# A nanobody against high-potential iron-sulfur protein

Let's begin with an arginine. It sits in a loop of our target, the high-potential iron-sulfur protein of Allochromatium vinosum, and offers a binder a positive charge, hydrogen-bond donors and a flat surface to rest against. The structures and binding effects we discuss are all computed, and none is measured.

Here is the target: SAPANAVAADDATAIALKYNQDATKSERVAAARPGLPPEEQHCANCQFMQADAAGATDEWKGCQLFPGKLINVNGWCASWTLKAG

Here is the starting nanobody, numbered sequentially rather than by an antibody scheme: EVQLVESGGGLVQAGGSLRLSCAASGFTSSLILEQWYRQAPGKQRVVVASIFSDGSTKYSNSVKGRFTISRDNAKNTVYLQMNSLKPEDTAVYYCARQDISDGYEDHHWGQGTQVTVSS

Modelled complex:
């Protein structure tokens, strides 16, 4: 189940950035962010994901855009940016 | 009407420096994030540097230590200072801005500025 500090669907920042914990239900196709085909874009490959955030699990990680909260690694938001190696 | 206009590109020898500018106009929205991307011929557009509204920055590994993103709020302008340039830095550089207008995010791109680094 989602951790207590998971980004809630009614979070104002989540709504503004079109965050969805399930990227397949997101607007990623319409957004067409550069770097990967939309269907390959997830928080797991986003530059802003933070693996070491407090309370992180394999499925739930931090994100620089949601301080103090956890996003689902299979999620997506409109700030998605391909992690540059 | 909102606009992002890049400038500062050009031809430079390897080891040289350039400063790119991205002047923003017409925005009345809340800033989230500003980024520089680049696109080399035949390649995908990739992020180079990001600056968040709180001033924190992130860089791709290929430019870390050589490039610096900064923002001048008075001029509503974002800069990319590029030092120790290499031929592989040759690309069209685009600035991008994400903001919130009326409760929803919005993305804007500049037209791009060419940077060519000769050996």
């Amino acid at each position: 189940s989602a951790p207590a500090n998971a980004v809630a669907a009614d979070d104002a920042t989540a709504i503004a950035l079109k965050y969805n914990q399930d990227a397949t239900k997101s607007e990623r196709v319409a957004a067409a962010r550069p770097g990967l085909p939309p269907e390959e874009q997830h928080c797991a490959n986003c530059q802003f994901m933070q693996a070491d955030a407090a309370g992180a699990t394999d499925e739930w990680k931090g994100c620089q855009l949601f301080p103090g909260k956890l996003i689902n690694v299979n999620g997506w938001c409109a700030s998605w940016t391909l992690k540059a190696g | 009407e909102v606009q992002l206009v890049e400038s500062g590109g050009g031809l430079v020898q390897a080891g040289g420096s350039l400063r790119l500018s991205c002047a923003a106009s017409g925005f009345t929205s809340s800033l989230i994030l500003e980024q520089w991307y680049r696109q080399a011929p035949g390649k995908q557009r990739v992020v180079v540097a990001s600056i968040f509204s709180d001033g924190s920055t992130k860089y791709s590994n290929s430019v870390k230590g050589r490039f610096t993103i900064s923002r001048d709020n008075a001029k509503n302008t974002v800069y990319l200072q590029m030092n120790s340039l290499k031929p592989e830095d040759t690309a069209v550089y685009y600035c991008a801005r994400q903001d919130i207008s009326d409760g929803y995010e919005d993305h804007h791109w500049g037209q791009g500025t060419q940077v060519t680094v000769s050996s």

Our arginine is target R33. The binder's CDR3 loop meets it, along with target A78, S79 and helical A16 and L17, while CDR1 and CDR2 gather around target F48. Each round makes replacements in the binder and compares the variant with the parent sequence, the best design so far.

## Round 1: F52L+Q98W

In the presence of F52L+Q98W, predicted binding appears diminished. In CDR2, leucine keeps phenylalanine's contacts with target F48, Q64 and L65. In CDR3, tryptophan reaches target L17 and still bonds to S79, but loses glutamine's hydrogen bond to the A78 backbone, which may contribute to the decline.

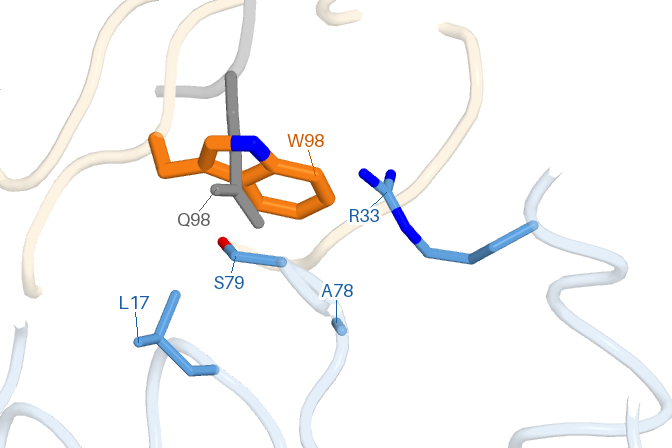
Q98W near target L17, R33, A78 and S79, with the old side chain gray, the new one orange and the target blue. Here and below, any dashes link polar atoms that lie close in one sampled model; the discussion ignores those that don't recur across predictions.

## Round 2: I32L+Q98L

The I32L+Q98L variant is predicted to bind far worse. The parent's I32, in CDR1, touches target L17, and its Q98 bonds to target A78 and S79. The variant cannot be placed reliably, so we can only suspect that leucine's inability to form those bonds matters.

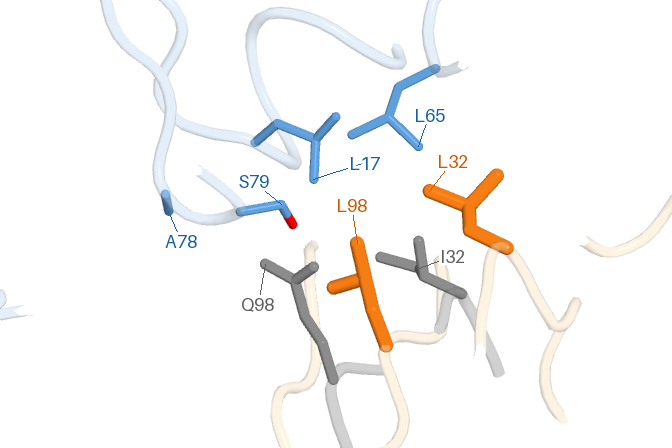
I32L+Q98L beside target L17, L65, A78 and S79.

## Round 3: E105V+H107F

After E105V+H107F, modelled binding is sharply reduced. In the parent's CDR3, E105 forms a salt bridge with target K18, while H107 hydrogen-bonds to target R33 and the A78 backbone. Neither hydrophobic newcomer offers that chemistry, and no dependable complex emerges.

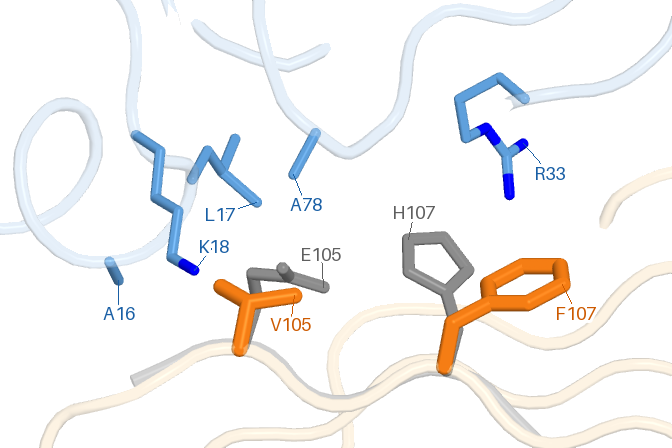
E105V+H107F among target A16, K18, R33 and A78.

## Round 4: I32F+K58H

I32F+K58H gives a much worse predicted binder. Rings replace both the isoleucine against target L17 and the flexible CDR2 lysine against target Q47. They may fit poorly, but the variant's placement is too uncertain to tell.

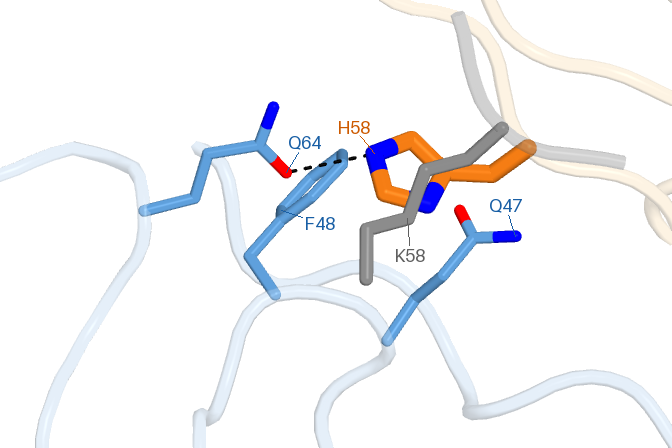
K58H near target Q47, F48 and Q64.

## Round 5: S50F+K58Y

Placed in the parent sequence, S50F+K58Y shifts computed binding very unfavorably. The small CDR2 serine hydrogen-bonds to target Q47 and nestles against F48. Phenylalanine removes its hydroxyl and, with tyrosine at 58, could crowd this patch, though we have no trustworthy structure to check.

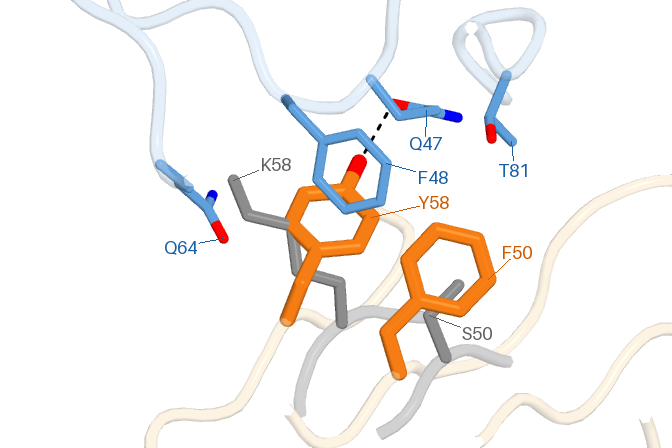
S50F+K58Y with target Q47, F48, Q64 and T81.

## Round 6: F52Y+H107E

With F52Y+H107E present, predicted binding appears greatly diminished. Tyrosine adds a hydroxyl to a ring that lies against target F48 and L65, and glutamate removes the ring resting on target R33. You might expect a helpful salt bridge there, but no convincing arrangement results.

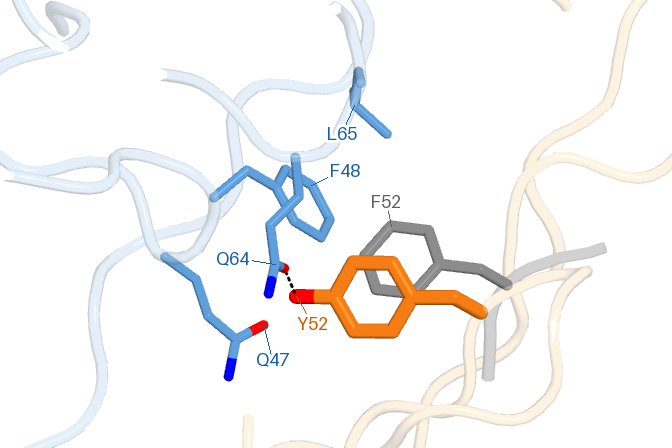
F52Y beside target Q47, F48, Q64 and L65.

## Round 7: Q35Y+E105A

The Q35Y+E105A variant is expected to bind worse. In CDR1, tyrosine preserves glutamine's hydrogen bond to target T81 and reaches F48, while binder S50 and F52 lose touch with that ring, suggesting competition for space. Alanine retains the backbone bond to target A16 but gives up glutamate's packing and its salt bridge to K18.

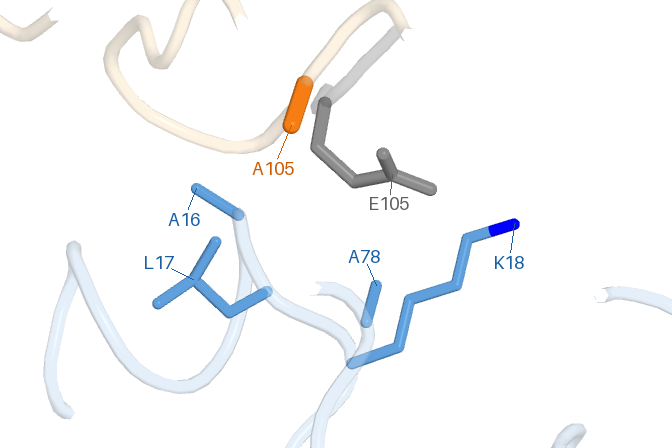
E105A near target A16, L17, K18 and A78.

## Round 8: Q98Y+G103I

After Q98Y+G103I, computed binding is heavily reduced. CDR3 loses the amide that bonds to target A78 and S79, plus a glycine that only grazes target A16. Added bulk or lost flexibility could be responsible, but the new geometry is unreliable.

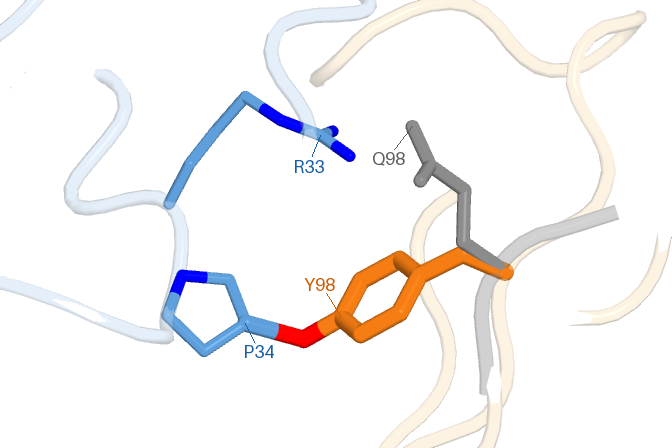
Q98Y near target R33 and P34, with the parent overlaid on the new pose.

## Round 9: Q35Y+K58H

Q35Y+K58H makes a far worse binder in prediction. The parent uses these positions to meet target T81 and Q47, and the variant finds no well-defined position. Each replacement has now fared badly with different partners, although neither is tested alone.

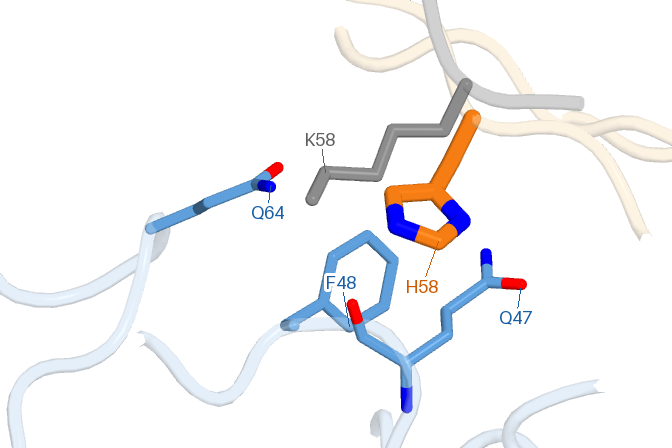
K58H with target Q47, F48 and Q64.

## Round 10: Q98E+H107Y

Introduced into the parent sequence, Q98E+H107Y shifts predicted binding favorably, and we carry both forward. Glutamate trades the bond to target A78's backbone for one to S79's. Tyrosine rests on target R33 without histidine's hydrogen bonds, and binder E105 gains a salt bridge to that arginine while releasing target A16. An aromatic face with an acid alongside plausibly suits R33.

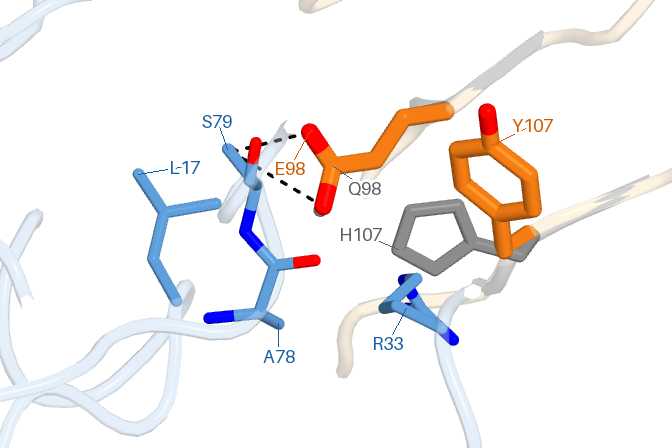
Q98E+H107Y among target L17, R33, A78 and S79.

## Round 11: F52L+E105A

In the presence of F52L+E105A, modelled binding appears enhanced, so both join the parent sequence. Leucine holds target F48 and Q64 but leaves L65. Alanine surrenders the salt bridge to target R33, restores the backbone bond to A16 and touches L17. Binder Q35 and framework Y37 now hydrogen-bond to the arginine, perhaps compensating. Recall that these replacements belong to losing variants in rounds 1 and 7, so context seems to matter.

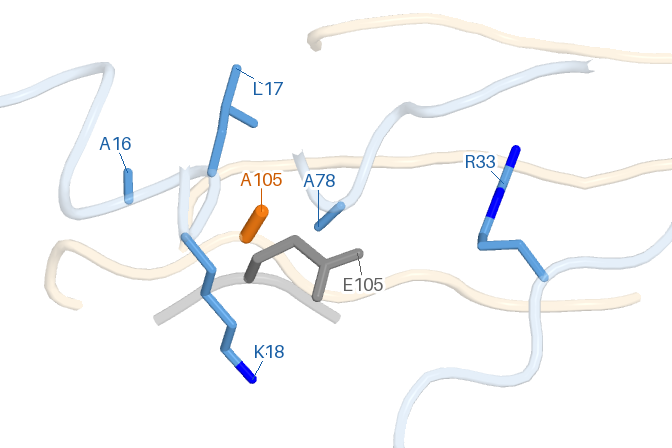
E105A beside target A16, L17, K18 and R33.

## Round 12: G103L+Y104W

For the G103L+Y104W variant, predicted binding is far worse. Both CDR3 positions originally just brush target I15 and A16. Leucine now contacts target L17 and A78, and tryptophan reaches K18, E27, A31 and A78. However, binder A105 loses its backbone bond to target A16, and binder Y37 its bond to target R33. The added packing apparently cannot repay the disruption.

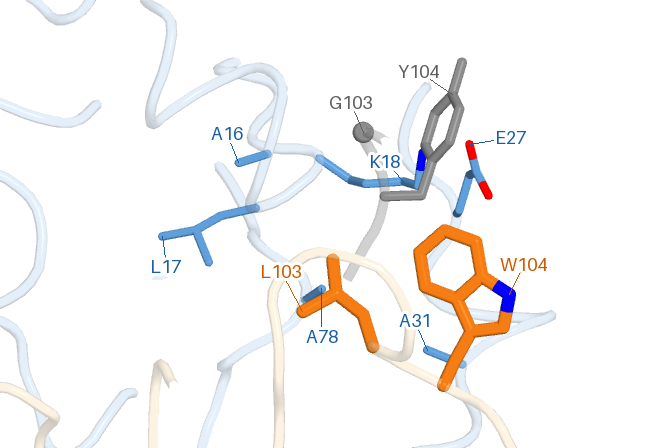
G103L+Y104W near target L17, K18, E27, A31 and A78, with the parent overlaid on the new pose.

## Round 13: I32Y+I100M

Following I32Y+I100M, expected binding is greatly reduced. Position 32 leaves target L17 and finds no lasting partner, while position 100 in CDR3 moves from target A16 to L17. Binder L52 also loses target F48, so the disturbance seems to spread across the interface.

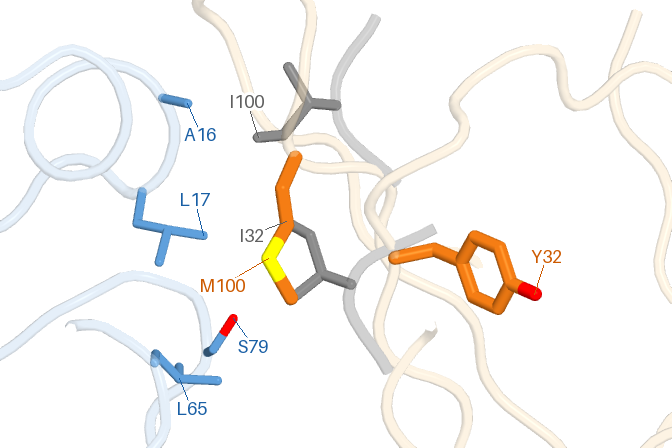
I32Y+I100M with target A16, L17, L65 and S79.

## Round 14: Q35Y+E98L

Q35Y+E98L yields a much worse computed binder, with no reliable docking geometry. The parent's Q35 hydrogen-bonds to target R33 and T81, and its E98 to target S79. Enlarging one and making the other nonpolar probably upsets this network.

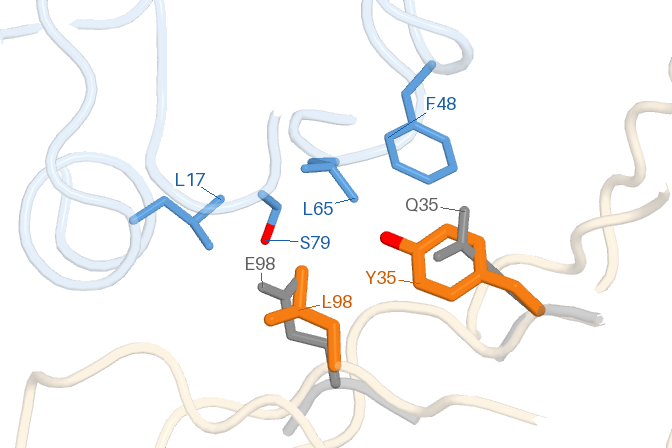
Q35Y+E98L near target L17, F48, L65 and S79, with the parent overlaid on the new pose.

## Round 15: Y104D+A105P

Placed in the parent sequence, Y104D+A105P leaves predicted binding about where it is, and we keep neither. Aspartate gains a salt bridge to target K18. Proline contacts target L17, K18 and A78, but the backbone bond to A16 disappears, as do hydrogen bonds to R33. Gains and losses seem to cancel.

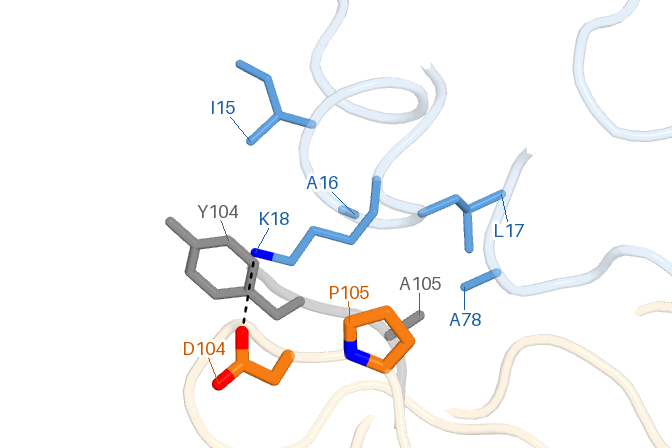
Y104D+A105P beside target A16, L17, K18 and A78.

## Round 16: L52F+E98L

With L52F+E98L present, modelled binding appears severely diminished, and the complex is uncertain. Phenylalanine at 52 fits against target F48 in earlier parents, so suspicion falls on leucine at 98, whose side chain cannot hydrogen-bond to target S79.

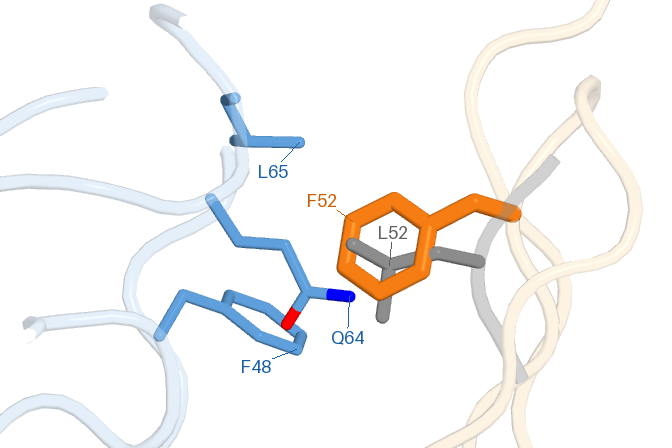
L52F near target F48, Q64 and L65.

## Round 17: Q35W+S56Y

The Q35W+S56Y variant is predicted to bind far worse. Large rings replace the glutamine bonded to target R33 and T81 and a CDR2 serine that skims target Q64. Crowding is plausible, though no credible structure confirms it.

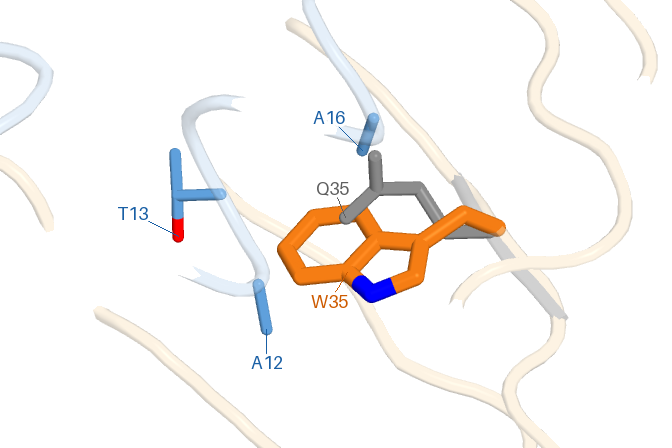
Q35W near target A12, T13 and A16, with the parent overlaid on the new pose.

## Round 18: L52I+I100F

After L52I+I100F, computed binding is reduced. Isoleucine adds target L65 to leucine's contacts, and phenylalanine at 100 still touches target A16. Binder Y37 loses its bond to target R33, but the contacts offer no clear explanation.

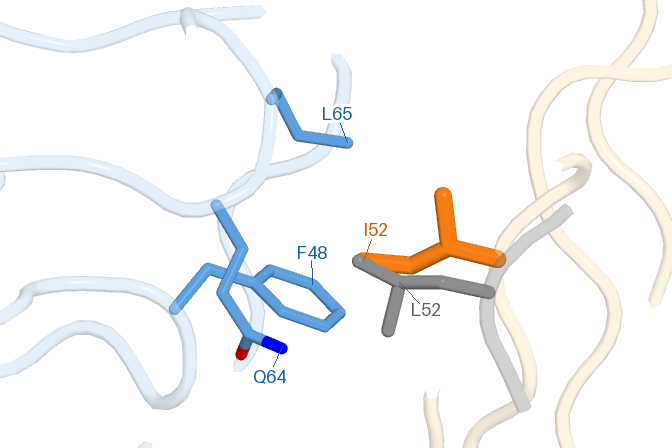
L52I with target F48, Q64 and L65.

## Round 19: E98Q+A105E

E98Q+A105E gives a slightly better predicted binder, and we keep both, restoring the starting residues. Glutamine regains the bond to target A78's backbone. Glutamate retains the backbone bond to target A16 and forms salt bridges with K18 and R33. Binder Q35 and Y37 release the arginine, which may explain why the gain is small.

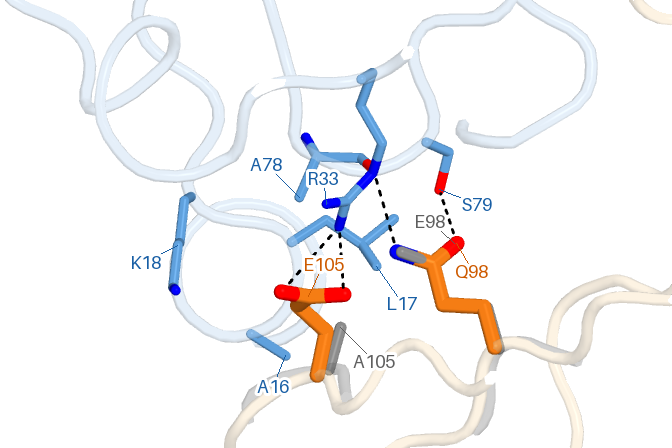
E98Q+A105E among target A16, K18, R33, A78 and S79.

## What this target wants

The best design overall is: EVQLVESGGGLVQAGGSLRLSCAASGFTSSLILEQWYRQAPGKQRVVVASILSDGSTKYSNSVKGRFTISRDNAKNTVYLQMNSLKPEDTAVYYCARQDISDGYEDYHWGQGTQVTVSS

It differs from the start only by F52L+H107Y, yet is predicted to bind far better, with a confidently modelled interface. No comparison isolates either replacement, so they share the credit.

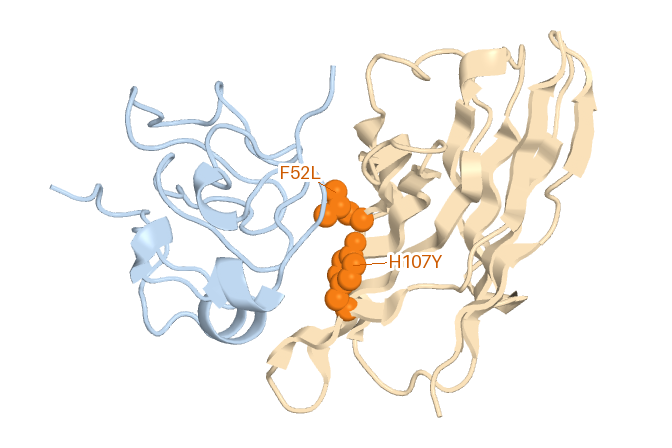
The whole final complex, with the target pale blue, the binder pale orange and the side chains of F52L+H107Y as orange spheres.

So we return to our arginine. Around target R33, the predictions favor a tyrosine at binder 107 for packing and, tentatively, a glutamate at 105 that also reaches target K18. Alanine can serve at 105 too, and both can maintain the backbone bond to target A16. At binder 98, they favor glutamine or glutamate, hydrogen-bonded to target S79.

Around target F48, they favor leucines at binder 33 and 52, a small polar S50 and a flexible K58. Binder Q35 supplies a hydrogen bond to target T81, and I100 covers target A16. The framework contributes as well, with Y37 and W109 against target P34 and V47 against target T81.

The predictions discourage aromatics at binder 32, 35, 50 and 58, leucine or aromatics at 98, and extra bulk at 100 and 103. Because these replacements come in pairs, each warning is an inference. Overall, the modelled interface favors side chains that fit closely and preserve its polar contacts over those that simply cover more surface.